Tuning a Minibinder Against MraZ

MraZ is a bacterial transcriptional regulator, and the version here comes from Bacillota. The site on it spans several helices, strands and loops, with hydrophobic and charged side chains among them.

The target sequence is: MFIGEHFHTIDSKGRIIVPSKFRDELGDSFIVTKGLDNCLFVYPQNEWKRFEEKLRTLPLTSRDARAFVRLFFSGATECSLDKQGRINLPANLRQHAKIDKEVVTIGVSTRVEIWSKEEWDRYNDSDELSYDAIAEKMVELGI

The starting design is a 65-residue minibinder that meets the site with two helices: MTLPERQFVLMMLNFQLASPLKKIIYKRNGGKATAADEERIRKILAIMEKLEEARDETYAAKQAQ

Predicted complex (target, then binder):
Amino acid sequence: MFIGEHFHTIDSKGRIIVPSKFRDELGDSFIVTKGLDNCLFVYPQNEWKRFEEKLRTLPLTSRDARAFVRLFFSGATECSLDKQGRINLPANLRQHAKIDKEVVTIGVSTRVEIWSKEEWDRYNDSDELSYDAIAEKMVELGI
Amino acid sequence: MTLPERQFVLMMLNFQLASPLKKIIYKRNGGKATAADEERIRKILAIMEKLEEARDETYAAKQAQ
């Protein structure tokens, strides 16, 4: 399980340091893809396999579900740690996340997320979905 | 609701729970998280796990068909 927040920068070659706290659970190689917001999602190989299987169960007759699946597969890239604990972020992923220089890496339960510092601050200045609203939806689903 | 539709809703709820979790993570880094916020993290993580369990049961039922 991932939890926490770490600040760092991207270098001129598009590399960022992966926090040492996350490296053991991420493993030496893992999947980076586009996030739902202007951020990146990072999955250990086992979590990516579980996530991929879940995506294949979605209703492909649904326009929204197809767009959702396309988002995650279109940018998915396997990344490997170098000797200094860095990964190279492809340009299309950096563009999606609007990464310029300052980067924030966060642990969010089963995944890690990579944000630009600017987009992370913007995200946290915005309104958030209430915990109570989510709990109400769960009751409607019988959970 | 069909099984594929249920899977999509459960997945979306799990993603929505990430929002309040991230807000508390942000607050912790600023040193302003309270004991109540720490309890909310545990509660949110438990709910996320419950949503994954509900998805796993649905998937297992589909494979049995």

Every structure and every shift in binding described here is computed by a model, not measured. Each mutant is made from the best design so far, the current lead, and compared with it.

The first mutant is N29G. Binder N29, late in the first helix, rests against target E5 and F7. The modelled interface deteriorates, and no reliable pose emerges. Glycine removes the side chain behind those contacts and may also loosen the helix.

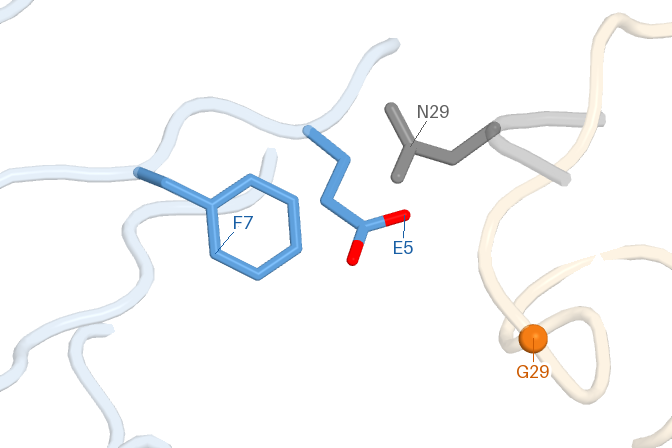
N29G laid onto the earlier pose, with the old residue in gray, the new one in orange, and target E5 and F7 in blue. Here and below, any dashes link polar atoms that lie close in one sampled model; the description keeps to bonds found in a majority of the models.

E52G changes a glutamate in the binder's second helix that forms a salt bridge with target K54. Here too the modelled interface deteriorates, leaving the binder's placement uncertain. The lost charge pair and glycine's flexibility are both plausible causes.

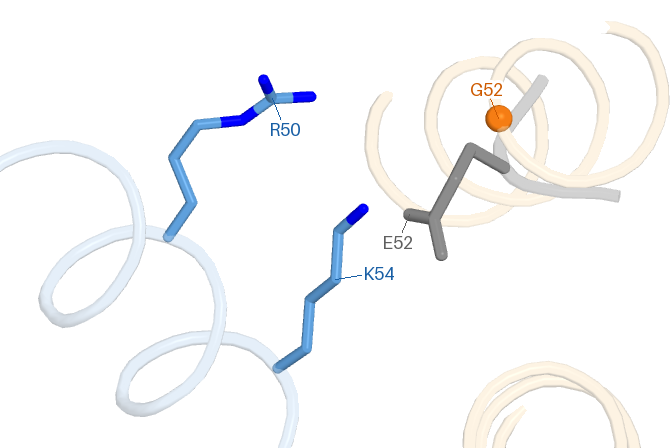
E52G beside target R50 and K54.

Next comes K22I. Binder K22 lies against target I106, V108, W120 and Y123 and pairs with E113, though the like-charged R111 is nearby. With isoleucine, the modelled interface deteriorates and the pose is unresolved. A branched hydrocarbon cannot make the salt bridge, which probably matters despite the greasy surroundings.

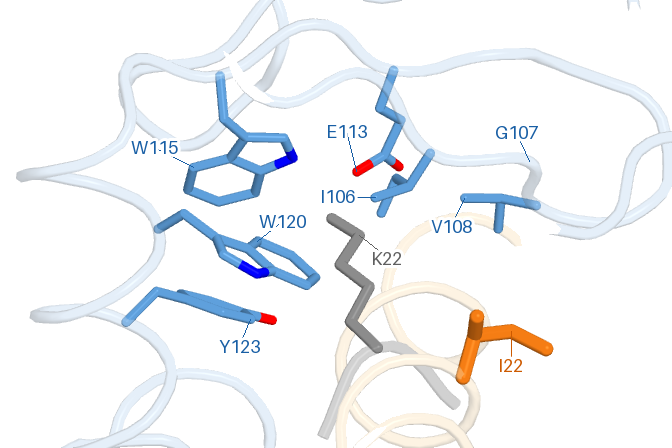
K22I among target I106, V108, E113, W120 and Y123.

Binder M11 nestles among target F51, K54, L55 and F68, and M11F makes it aromatic. The modelled interface deteriorates. There is no dependable pose to inspect, but a rigid ring may fit poorly where flexible methionine can bend.

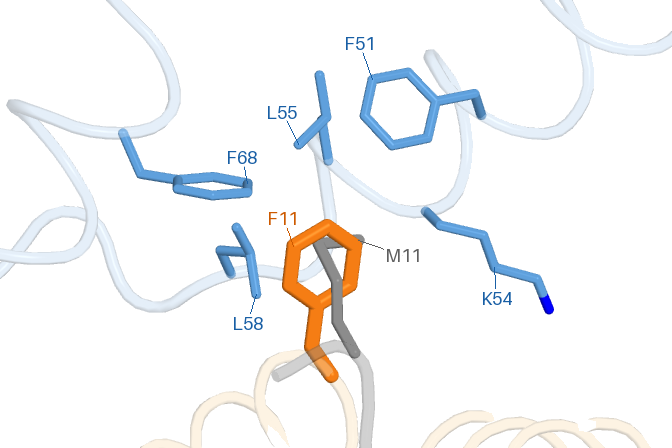
M11F with target F51, K54, L55, L58 and F68.

F15L/Y26Q alters two aromatic residues on the binder. F15 touches target L36, F41, F51, F68 and R111, while Y26 lies on target W120 and N124 and hydrogen-bonds to D121. With the pair, the modelled interface deteriorates and yields no trustworthy pose. Losing broad ring surfaces is a likely cost, although neither change can be blamed alone.

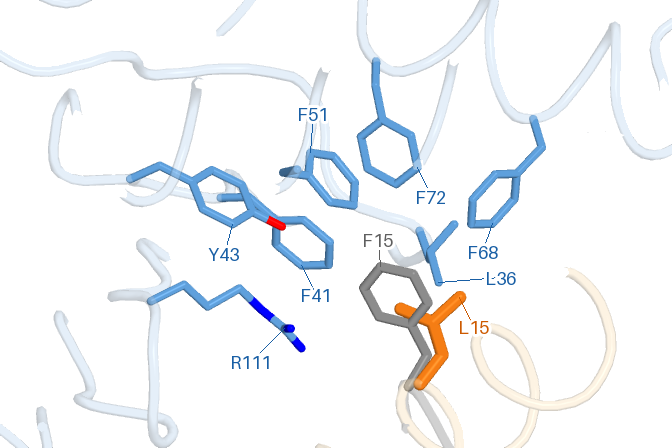
F15L laid onto the earlier pose, among target L36, F41, F51, F68, F72 and R111.

K22S puts a small polar residue in place of the binder lysine that reaches target E113 and its hydrophobic neighbors. Again the modelled interface deteriorates, without a clear pose. Taken with isoleucine, this suggests that the position benefits from lysine's combination of reach and positive charge.

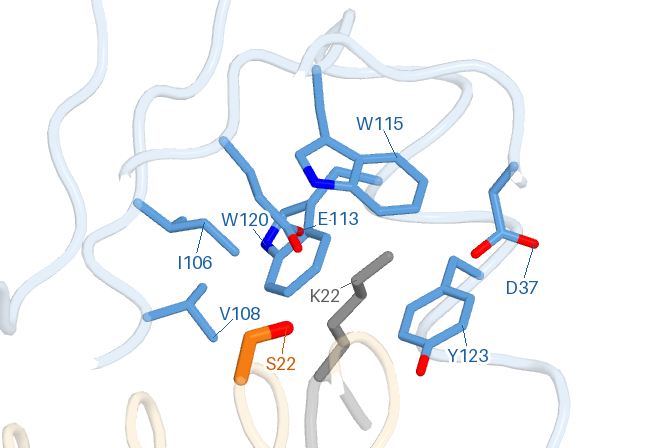
K22S near target I106, V108, E113, W120 and Y123.

In I25Y, the binder isoleucine lying against target I3 and G4 becomes tyrosine. The modelled interface deteriorates, and the binder cannot be placed with confidence. Perhaps the larger ring lacks room so close to the target's backbone.

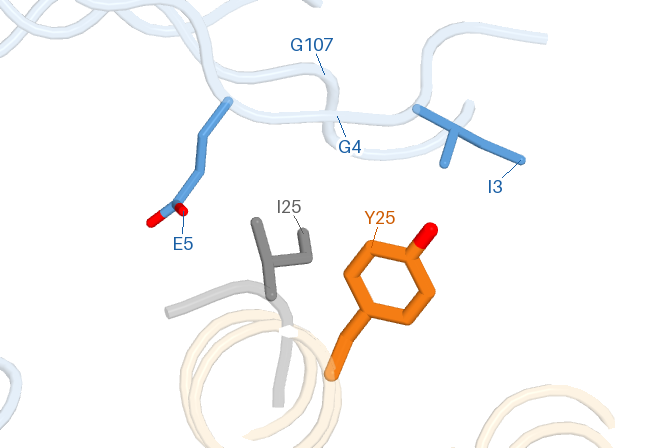
I25Y next to target I3, G4, E5 and G107.

Y26F/L51Y removes the hydroxyl from binder Y26, the hydrogen-bond partner of target D121, and enlarges binder L51, which touches target M138. The modelled interface deteriorates, with no settled pose. A missing hydrogen bond, crowding near M138, or both could be responsible. The starting design is still the current lead.

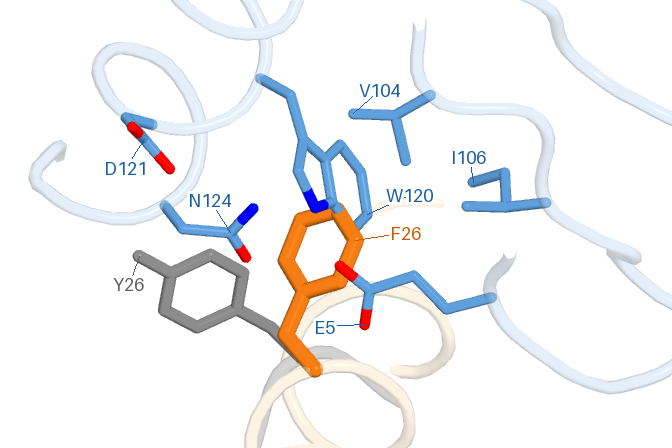
Y26F laid onto the earlier pose, near target W120, D121 and N124.

R28K/G30R changes the end of the binder's first helix, where R28 only grazes target I3 and G30 has no consistent partner. The modelled interface improves, and this mutant becomes the current lead. R30 forms a salt bridge with target E5, while K28 makes no lasting contact. Binder F15 also picks up target F72, and Y26 now packs against target D121. The new charge pair is the most obvious explanation, but the two changes are not tested separately.

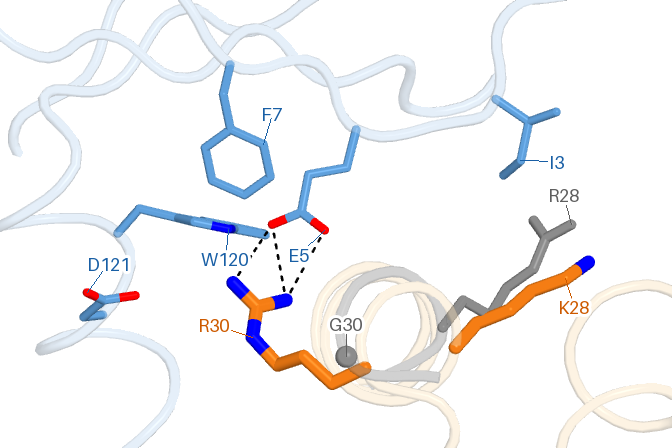
R28K and G30R with target I3, E5, F7, W120 and D121.

I41M concerns a residue in the binder's second helix that has no regular contact with MraZ. The modelled interface deteriorates. Methionine finds no partner either, so the contacts do not explain the result.

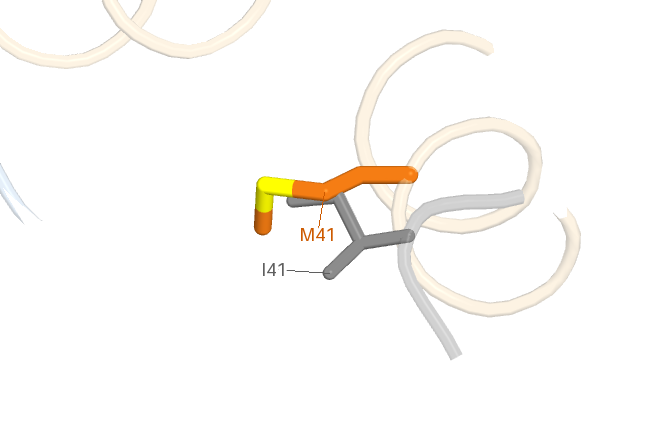
I41M, with no target residue close enough to be drawn.

R30E/I44L reverses the binder charge paired with target E5 and reshapes the side chain at binder position 44, which leans on target Y131. The modelled interface deteriorates sharply, and no credible pose remains. Repulsion between the new glutamate and E5 would fit the earlier gain with arginine, though I44L may contribute.

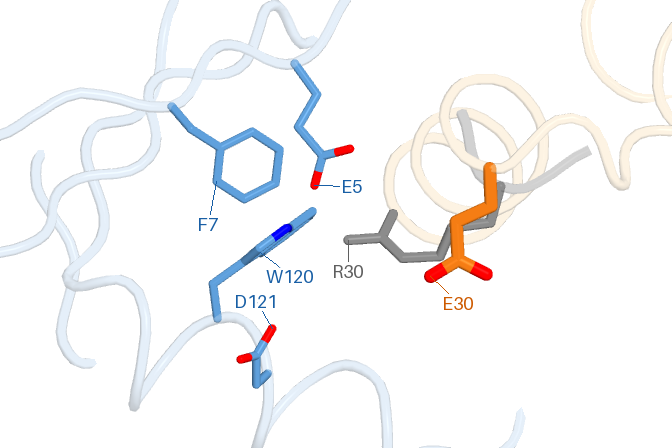
R30E near target E5, F7, W120 and D121.

Binder R40 also rests on target Y131, and R40V makes it short and uncharged. The result is a modelled interface that deteriorates. Valine still touches Y131, now joined by binder K43, but binder M11 loses target L58. That distant loss, or valine's poor fit to helices, may be the reason.

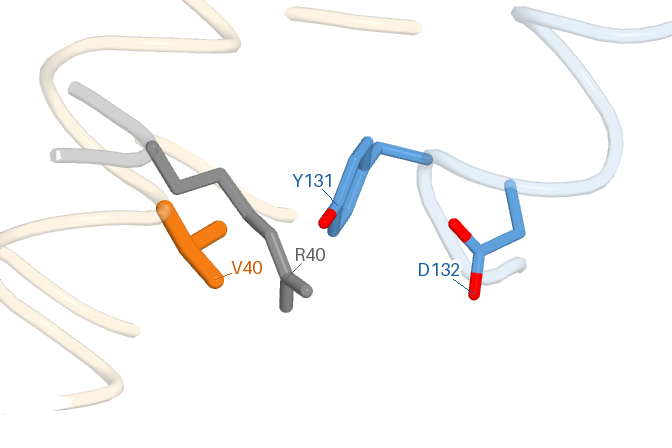
R40V beside target Y131 and D132.

S19H/I25H places histidines at binder S19, which hydrogen-bonds to target Y123, and binder I25, which touches target I3. The modelled interface deteriorates by a wide margin, and the pose becomes uncertain. Position 19 may be too tight for a ring, and position 25 has already fared poorly with one, but their shares cannot be separated.

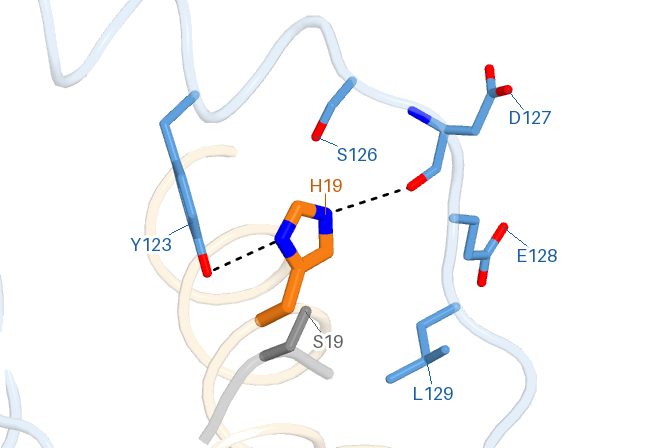
S19H with target Y123, S126, D127, E128 and L129.

R55Q neutralizes a binder arginine that sits near target K54 in the starting design but holds no stable contact in the current lead. The modelled interface improves greatly, and the change is carried forward. Q55 settles against K54, as does binder Q7, while binder L13 gains target I134 and S19 gains target L129. Removing a positive charge probably lets the binder approach the target's lysine without repulsion.

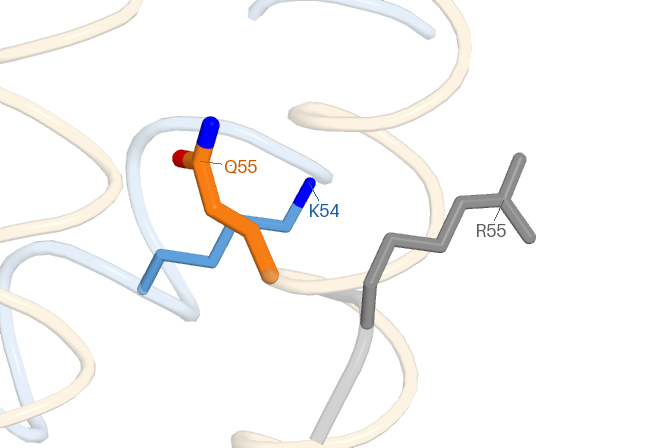
R55Q beside target K54, with the old binder laid onto the new pose.

I47G strips the side chain from a binder residue that contacts target Y131 and M138. The modelled interface improves, making this the current lead. G47 only brushes M138, but the first helix gains contacts: binder P20 meets target Y131, Q16 meets target L129, and S19 trades its hydrogen bond with target Y123 for one to the backbone of L129. Meanwhile, binder M1 and L13 lose target L141 and I134, respectively. Less bulk may let this stretch of MraZ sit more comfortably against the first helix.

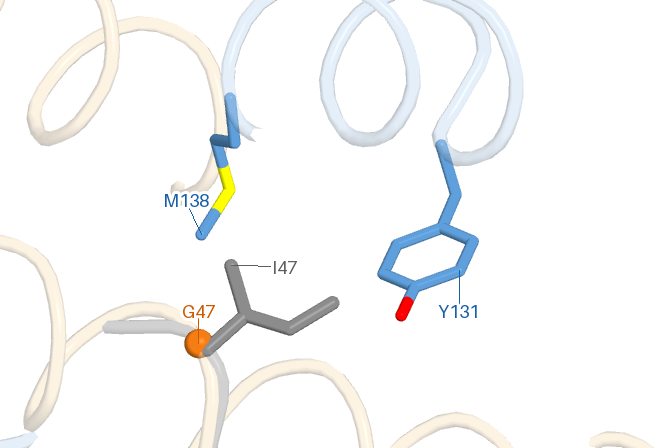
I47G with target Y131 and M138.

E5L swaps the binder's own E5, which just skims target P59, for leucine. The modelled interface is essentially unchanged, so the change is not kept. Leucine is equally marginal against P59, and binder L21 loses target V108. This position is probably too peripheral for added hydrophobicity to help.

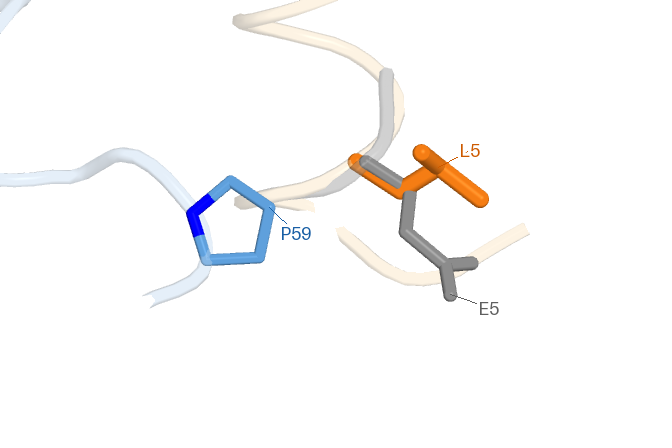
Binder E5L beside target P59.

F8R puts a charged side chain where binder F8 touches target L58, P59, D64, A65 and F68. The modelled interface holds about level, and the current lead stays. Arginine keeps only L58 and P59, and binder Y59 loses target K54 and T57. However, binder Q7, L13 and E52 gain target T57, M138 and T110, respectively, which may offset the losses.

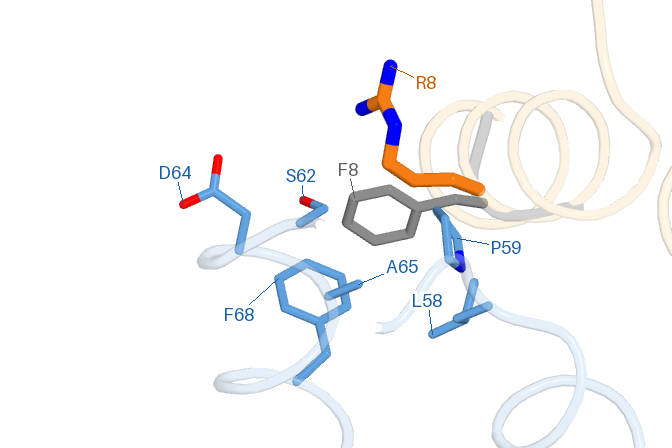
F8R among target L58, P59, S62, D64, A65 and F68.

The best design overall carries R28K/G30R/I47G/R55Q. Its interface is predicted with confidence and ranks far above that of the starting design.

Its sequence is: MTLPERQFVLMMLNFQLASPLKKIIYKKNRGKATAADEERIRKILAGMEKLEEAQDETYAAKQAQ

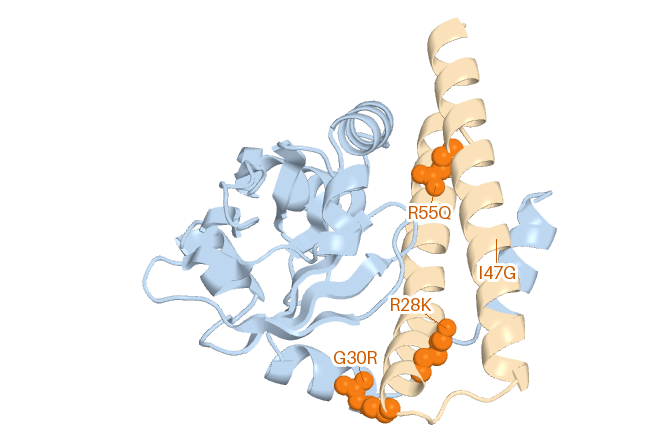
The final complex, with MraZ in pale blue, the binder in pale orange, and side chains that differ from the start as orange spheres.

Against MraZ, the predictions favor a first helix that supplies hydrophobic packing, with flexible M11 and aromatic F15 against the target patch around F51 and F68. Farther along, they favor a long, positive K22 for target E113, N29 and a positive residue at 30 for target E5, and a tyrosine at 26 that can hydrogen-bond to target D121. A small, polar S19 reaches the target backbone at L129. The evidence for binder positions 15, 19, 26 and 30 comes from paired changes, so it is less certain.

On the second helix, the predictions favor an acidic E52 and a neutral Q55 near target K54, glycine over isoleucine at 47, and keeping R40 and I41. They argue against rings at binder positions 11 and 25, glycine at 29 or 52, and probably like charges facing target E5 or K54. Binder positions 5 and 8 tolerate the replacements tried, with no predicted gain.